# Substitutions in a nanobody directed at a DUF3168 protein

The target is a DUF3168 domain-containing protein from Hyphomicrobiales.

Target sequence: MASPEAFDVIVDQIADRWTTTPVVFENDAFDLPETPAPFIYVEVFGDFFGQASIGDEPRDNNLWREGGQADFHVMTPNGTGSREARSLASQIAGLFRGQDIAGVSFLDASIGAGDPGRAFAGYYAMTATVNFERDE

Starting nanobody (VHH), numbered sequentially along the chain: QVQLVESGGGLVRPGGSLRLSCAASGSTISDYHMGWYRQAPGKQRELVARIATSGRIIYADSVKGRFTISRDNAKNAVYLQMNSLKPEDTAVYYCNALSISGGLRQYWGQGTQVTVSS

The predicted pose of the binder on its target:
Amino acid sequence: MASPEAFDVIVDQIADRWTTTPVVFENDAFDLPETPAPFIYVEVFGDFFGQASIGDEPRDNNLWREGGQADFHVMTPNGTGSREARSLASQIAGLFRGQDIAGVSFLDASIGAGDPGRAFAGYYAMTATVNFERDE
Amino acid sequence: QVQLVESGGGLVRPGGSLRLSCAASGSTISDYHMGWYRQAPGKQRELVARIATSGRIIYADSVKGRFTISRDNAKNAVYLQMNSLKPEDTAVYYCNALSISGGLRQYWGQGTQVTVSS
């Protein structure tokens, strides 16, 4: 489960830079439009990696690193090919890949056919996955 | 829909302080990520500070340590305390409400002018 800090950075970057499509996050009450149109469904995963200080007094601080991934599922209407989906996936990955944003380092990205954790009837999924890490 | 009205802008000398206020109506701000953006003439609007519904705060690097965002859900208001002001802080400051429900919607105030001049 990604931290609120990493999640908020992703939300803020999208809000600042992305105007091309609606963006839907997990547990959103978003109603699909009557006329199918592209949108992005975002899932964010993360976990913490840390080291307890061995032999140190209880007052030593542990340093924790969060590592995770953001899955940007580009949803396009079925039967419209994949060119638009690939273009949108490349664009949204480009907002993050290789950048340090508000204490989060966005690393490698990959693009491929998607399998979102939520079903969207009538849509094809192309997923951009961007790995990230941050130190707490 | 939430309506946002900024206040507290004005003219101040370098090193001075201002406190901006954003009064919200039409909806409670407790459901929104709230933020301050600024836009100088001829430049793109940029994020200054954002406070999430959880209370998590993000600042632009250029204002860290000098500006403080806060929210008061009971008063339905958001504030930006600006200290150690510099000429490069001169801009129109906009209050922003971001809903992450319904496909990511933003609401903007009309802005308040901040001028830092020696």

All structures and binding changes described here come from computational prediction, and none is measured.

## Side chains in CDR1 and CDR3

The first variant changes binder His33 to Tyr in CDR1, and predicted binding is improved. His33 only grazes Asp8 and Val11 on the target helix, whereas Tyr33 rests against both and hydrogen bonds to Asp8. The longer side chain probably suits this site by offering a ring to the valine and a hydroxyl to the aspartate. Elsewhere, binder Ile100 gains contact with target Phe25, and binder Gly103 loses a backbone hydrogen bond to target Val23. This variant becomes the parent sequence, on which further substitutions are made and judged.

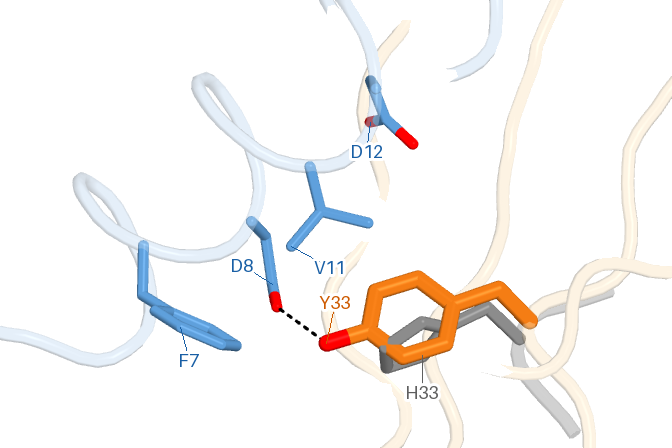
His33 to Tyr, with the old side chain in gray, the new one in orange, and target Phe7, Asp8, Val11 and Asp12 in blue. Throughout, dashed lines are the polar contacts of just the one model drawn; the discussion ignores those that don't recur across predictions.

Changing Leu98 to Gly in CDR3 makes the modelled interaction much weaker. Leu98 lies against target Ala15, and without it the nanobody has no reliable placement. Glycine removes the nonpolar contact and adds backbone flexibility, either of which could contribute. Leu98 is retained.

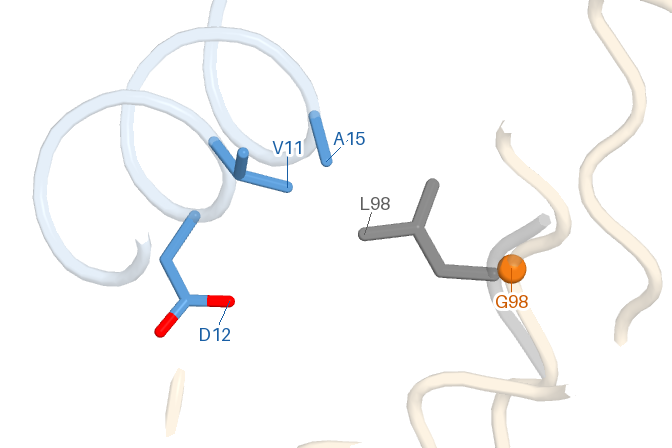
Leu98 to Gly, overlaid on the parent pose beside target Val11, Asp12 and Ala15.

With Leu104 to Tyr, also in CDR3, predicted binding is greatly reduced. Leu104 occupies a hydrophobic patch between helix and strand, formed by target Ile14, Ala15, Val23 and Phe25, and its backbone hydrogen bonds to that of Val23. The variant's pose is uncertain, but tyrosine may be too bulky and polar for this patch. The parent sequence stands.

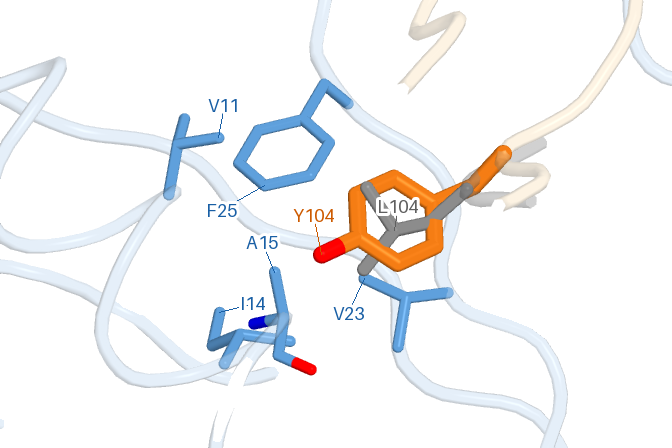
Leu104 to Tyr among target Val11, Ile14, Ala15, Val23 and Phe25.

The next variant combines Tyr33 to Arg, Leu104 to Phe and Gln106 to Lys, and the modelled interaction gets far weaker. These substitutions alter the residues that meet target Asp8 and Val11, fill the hydrophobic patch and hydrogen bond to the target Ala15 backbone, respectively. No dependable pose emerges, and the loss cannot be assigned to any one of them. None is kept.

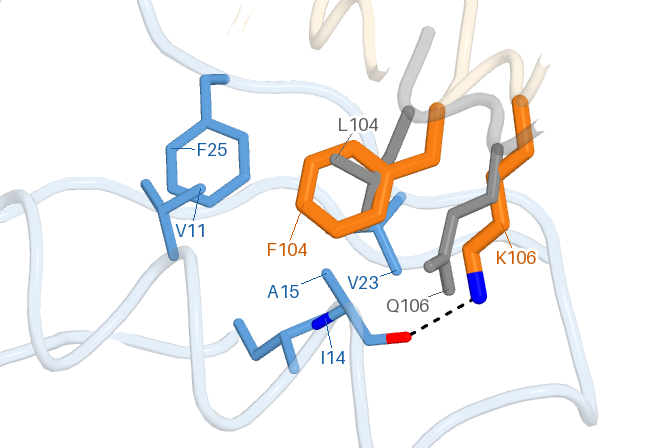
Leu104 to Phe and Gln106 to Lys near target Ile14, Ala15, Val23 and Phe25.

## CDR2 and the neighbouring loops

When Arg50 to Tyr and Arg56 to Ser in CDR2 accompany Leu104 to Tyr, predicted binding is essentially unchanged. The nanobody, however, adopts a different pose. In the parent sequence, Arg50 and Arg56 form salt bridges with target Asp12 and Glu5, respectively. In the variant, Tyr50 hydrogen bonds to the backbone of target Thr20 and lies against target Pro38, while Ser56 only brushes Thr20. Tyr104 now meets target Pro22, Val24 and Phe30 and hydrogen bonds to the Val23 backbone. The result therefore does not show that tyrosine fits the site Leu104 occupies, and the parent sequence is retained.

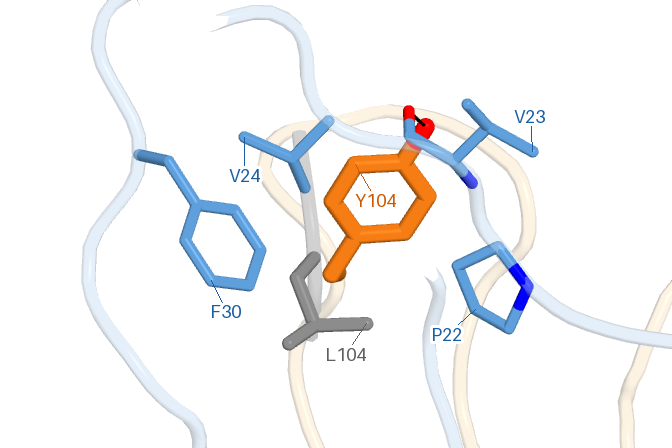
Leu104 to Tyr, with the parent binder overlaid on the new pose beside target Pro22, Val23, Val24 and Phe30.

Substituting Tyr33 to Asn in CDR1 reduces predicted binding and leaves the pose uncertain. Asparagine can form hydrogen bonds, but it is probably too short to bond with target Asp8 while also covering Val11. Tyr33 stays.

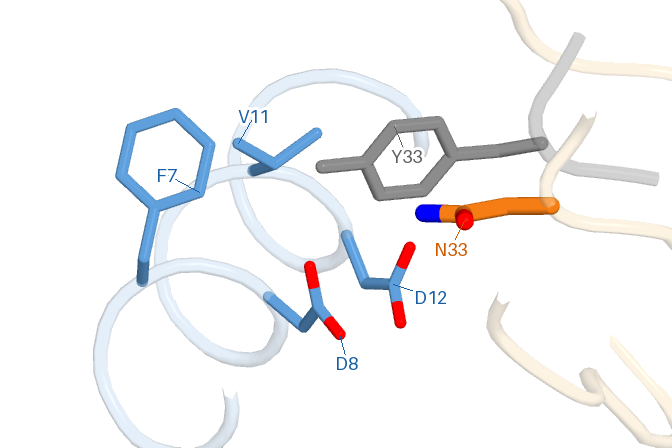
Tyr33 to Asn beside target Phe7, Asp8, Val11 and Asp12.

With Leu98 to Ile in CDR3, the modelled interaction gets stronger. Both side chains contact target Ala15, so the contacts do not explain the gain. Isoleucine preserves size and hydrophobicity, and its branching next to the backbone may steady the base of the loop. Ile98 enters the parent sequence.

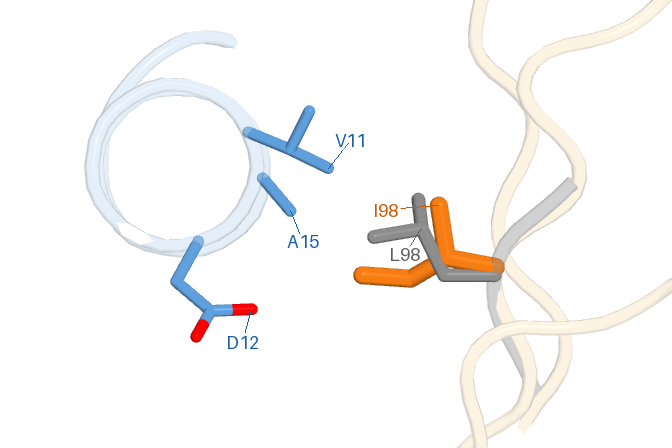
Leu98 to Ile beside target Val11, Asp12 and Ala15.

A variant carrying Ala52 to Asn in CDR2, with Ile100 to Phe and Gln106 to Thr in CDR3, shows improved predicted binding. Asn52 hydrogen bonds to target Asp8, which alanine scarcely reaches. Ile100 contacts target Phe7, Val11 and Phe25, whereas Phe100 lies against Val11, Phe25 and Asp28. Thr106 still touches target Ala15 but lacks glutamine's hydrogen bond to its backbone.

In the binder framework, Tyr37 gains hydrogen bonding to target Asp12 and contact with Asp16, while binder Gly102 and Gly103 lose their backbone hydrogen bonds to target Asp28. The new bond to Asp8 and the larger ring are plausible contributors, although their effects are not separated. All three substitutions are carried forward.

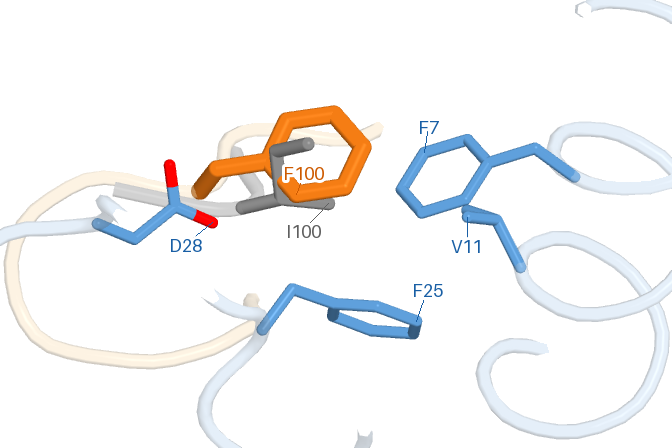
Ile100 to Phe among target Phe7, Val11, Phe25 and Asp28.

Combining Tyr33 to His, Arg50 to Val and Tyr59 to Asn sharply reduces predicted binding. In the parent sequence, Tyr33 bonds to target Asp8 and Arg50 pairs with target Asp12, while Tyr59 in CDR2 makes only marginal contact with target Ala102. The variant cannot be placed with confidence, possibly because both aspartates lose a partner at once. It is set aside.

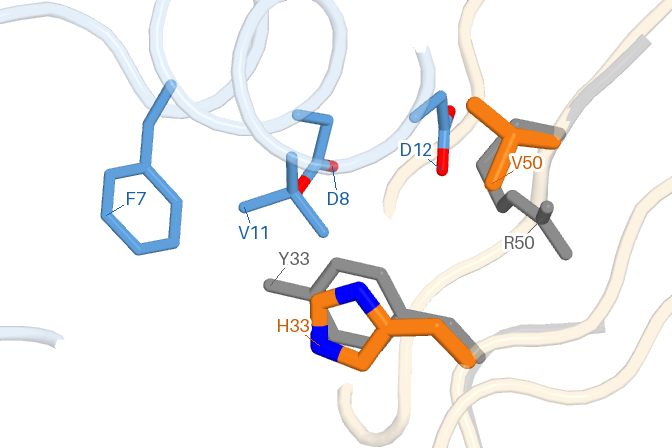
Tyr33 to His and Arg50 to Val beside target Phe7, Asp8, Val11 and Asp12.

## The CDR3 contact surface

Leu104 to Phe, made alone, weakens the modelled interaction. Phenylalanine touches the same target residues, Ile14, Ala15, Val23 and Phe25, but the backbone hydrogen bond with Val23 is lost. Other contacts also shift: binder Arg45 and Trp108 reach target Asp16, for example, while binder Ile58 leaves target Glu5 and Val9. The ring appears to fit only at the expense of the backbone pairing, and Leu104 is kept.

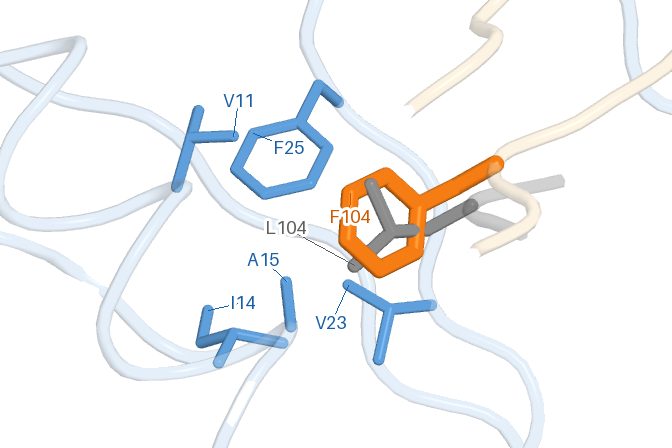
Leu104 to Phe among target Val11, Ile14, Ala15, Val23 and Phe25.

Changing Ile98 to Tyr greatly reduces predicted binding. Tyr98 keeps the contacts with target Val11 and Ala15 and adds a hydrogen bond to target Asp12. However, binder Tyr33 loses contact with Val11, binder Tyr37 loses a hydrogen bond to Asp12, and binder Ile58 leaves target Val9. The large ring probably displaces its neighbours, at a cost that the new bond does not repay. Ile98 remains.

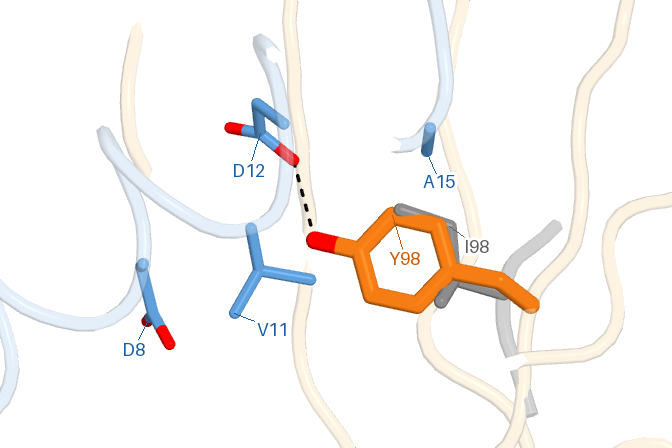
Ile98 to Tyr beside target Asp8, Val11, Asp12 and Ala15.

With Asn52 to Tyr, Phe100 to Val and Leu104 to Phe together, the modelled interaction is much weaker, and the pose is unreliable. The variant replaces the asparagine that bonds to target Asp8, shrinks the side chain over target Val11 and Phe25, and enlarges the one in the hydrophobic patch. Phe104 alone costs less, which suggests that one or both of the other substitutions add to the loss. None is adopted.

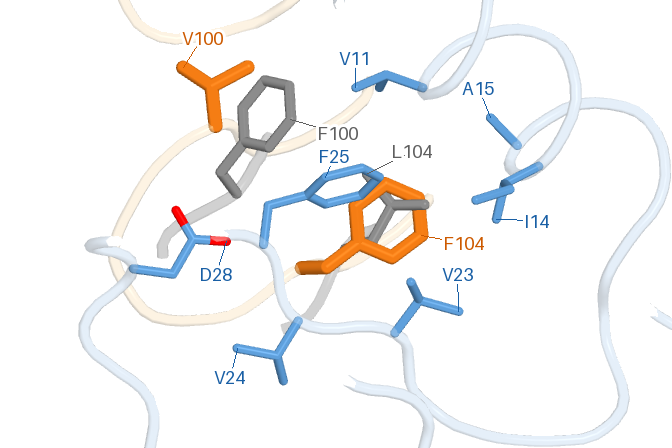
Leu104 to Phe and Phe100 to Val near target Val11, Ile14, Val23, Phe25 and Asp28.

Another combination, Arg56 to Lys, Phe100 to Arg and Leu104 to Tyr, strongly reduces predicted binding. Arg56 touches target Pro4 in the parent sequence, and lysine conserves its charge. The CDR3 substitutions bring a charge and a hydroxyl to positions facing the largely nonpolar surface around target Phe25. That mismatch is a plausible cause, but there is no trustworthy pose to confirm it. The parent sequence is retained.

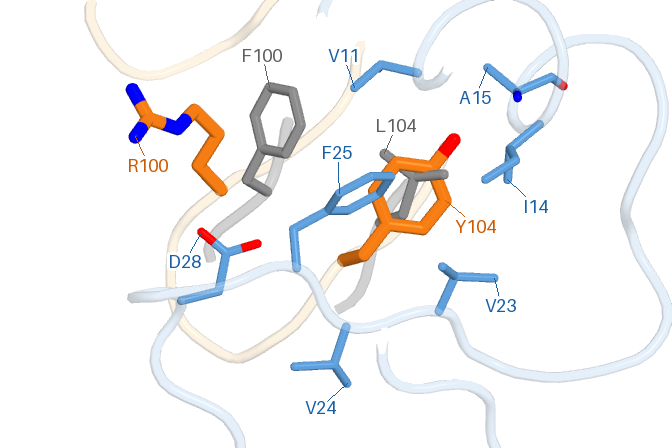
Leu104 to Tyr and Phe100 to Arg near target Val11, Ile14, Val23, Phe25 and Asp28.

## Around target Phe7 and Asp8

Substituting Tyr33 to Leu makes the modelled interaction far weaker and the nanobody's position uncertain. Leucine could offer a nonpolar surface to target Val11, but its side chain cannot hydrogen bond to Asp8. Together with the asparagine variant, this suggests that neither polarity nor hydrophobicity alone is enough here. Tyr33 is kept.

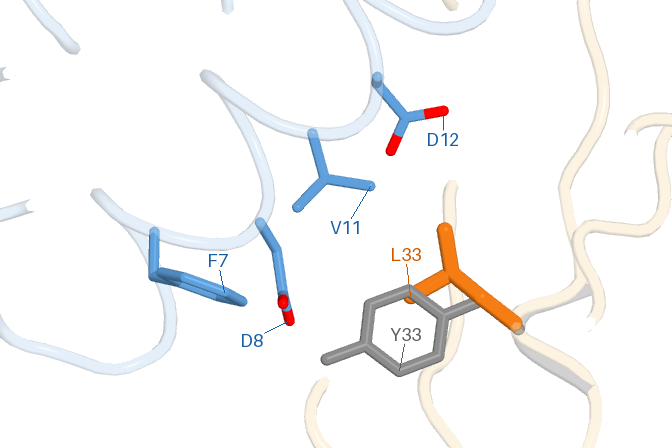
Tyr33 to Leu, overlaid on the parent pose beside target Phe7, Asp8, Val11 and Asp12.

With Arg56 to Ser and Ile58 to Gln in CDR2, plus Arg105 to Gly in CDR3, predicted binding is improved. Ser56 gives up the contact with target Pro4, and Gln58 lies against target Ala102, whereas Ile58 meets Glu5, Asp8 and Val9. Binder position 105 has no consistent target contact before or after.

Binder Arg50 gains a salt bridge to target Asp8, and framework Arg45 gains a hydrogen bond to the target Asp16 backbone. Meanwhile, target Asp12 loses its hydrogen bonds with binder Tyr37 and its contact with binder Leu47. The gain may come indirectly, from the nanobody settling differently on the helix, and no single substitution can be credited. All three join the parent sequence.

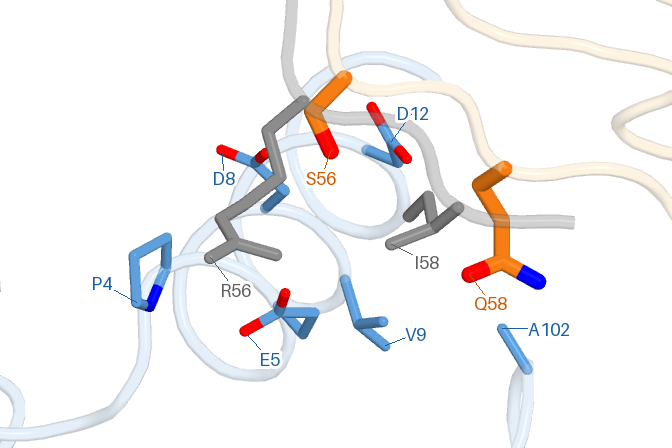
Ile58 to Gln and Arg56 to Ser near target Pro4, Glu5, Asp8, Val9, Asp12 and Ala102.

Tyr33 to Arg, made alone, greatly reduces predicted binding. Arg33 forms salt bridges with target Asp8 and Asp12 but lacks tyrosine's packing against Asp8 and Val11. Farther along the helix, binder Tyr37 loses contact with target Asp16, and binder Arg45 loses hydrogen bonds to target Asp16 and Arg17. Because binder Arg50 already pairs with Asp8 and Asp12, another positive charge may add too little to offset these losses. The substitution is not kept.

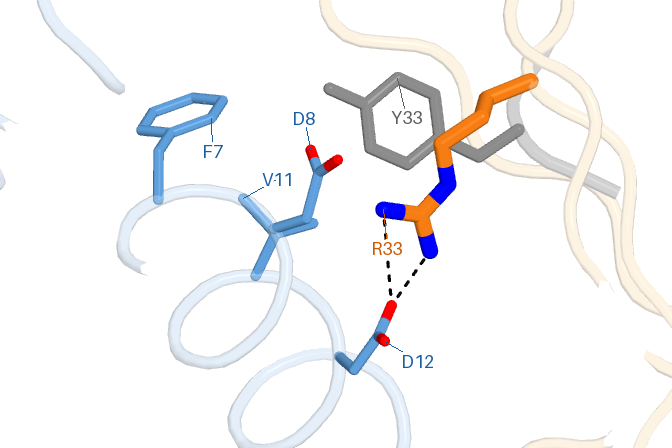
Tyr33 to Arg beside target Phe7, Asp8, Val11 and Asp12.

Changing Phe100 to Tyr makes the modelled interaction much weaker. In this parent sequence, Phe100 lies against target Phe7, Val11, Phe25 and Asp28, whereas Tyr100 only skims Asp28. Binder Gly102 and Gly103 gain backbone hydrogen bonds to Asp28, and Gly103 loses its pairing with target Ala29. The added hydroxyl is probably hard to bury among nonpolar residues, which would push the ring out and rearrange the loop. Phe100 stays.

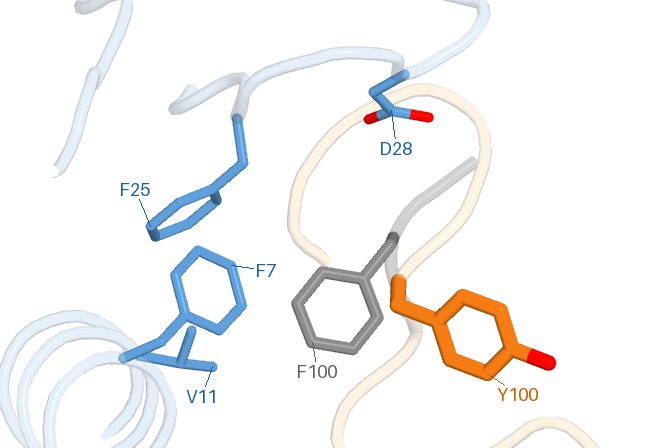
Phe100 to Tyr near target Phe7, Val11, Phe25 and Asp28.

## The whole interface

The best design carries His33 to Tyr, Ala52 to Asn, Arg56 to Ser, Ile58 to Gln, Leu98 to Ile, Ile100 to Phe, Arg105 to Gly and Gln106 to Thr. Its predicted binding is greatly improved over the starting nanobody, and its interface is modelled with confidence.

Final sequence: QVQLVESGGGLVRPGGSLRLSCAASGSTISDYYMGWYRQAPGKQRELVARINTSGSIQYADSVKGRFTISRDNAKNAVYLQMNSLKPEDTAVYYCNAISFSGGLGTYWGQGTQVTVSS

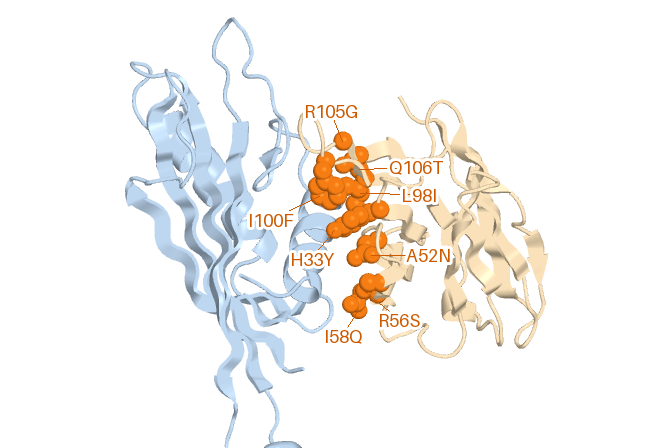
The final complex, with the target in pale blue, the binder in pale orange, and side chains that differ from the start as orange spheres.

The predictions favor a binder that covers the target's nonpolar helix and strand surface with closely fitted CDR3 side chains. These are Ile98 against target Val11 and Ala15, Phe100 against target Phe7, Val11 and Phe25, and Leu104 against target Ile14, Ala15, Val23 and Phe25. Backbone hydrogen bonds accompany this packing, from Leu104 to target Val23 and from binder Gly102 and Gly103 to target Ala29.

Along the acidic side of the helix, the favored arrangement has Tyr33 both bonding to target Asp8 and covering Val11. It also has a positive Arg50 paired with target Asp8 and Asp12 and a small polar Asn52 at Asp8, although neither is tested alone. Framework Tyr37, Gln44 and Arg45 extend the interface to target Asp16 and Arg17.

In this pose, the predictions disfavor glycine or tyrosine at binder position 98, a ring hydroxyl at 100, aromatic side chains at 104, and histidine, asparagine, leucine or arginine at 33. They favor preserving close nonpolar packing over adding a hydrogen bond or salt bridge that disturbs it.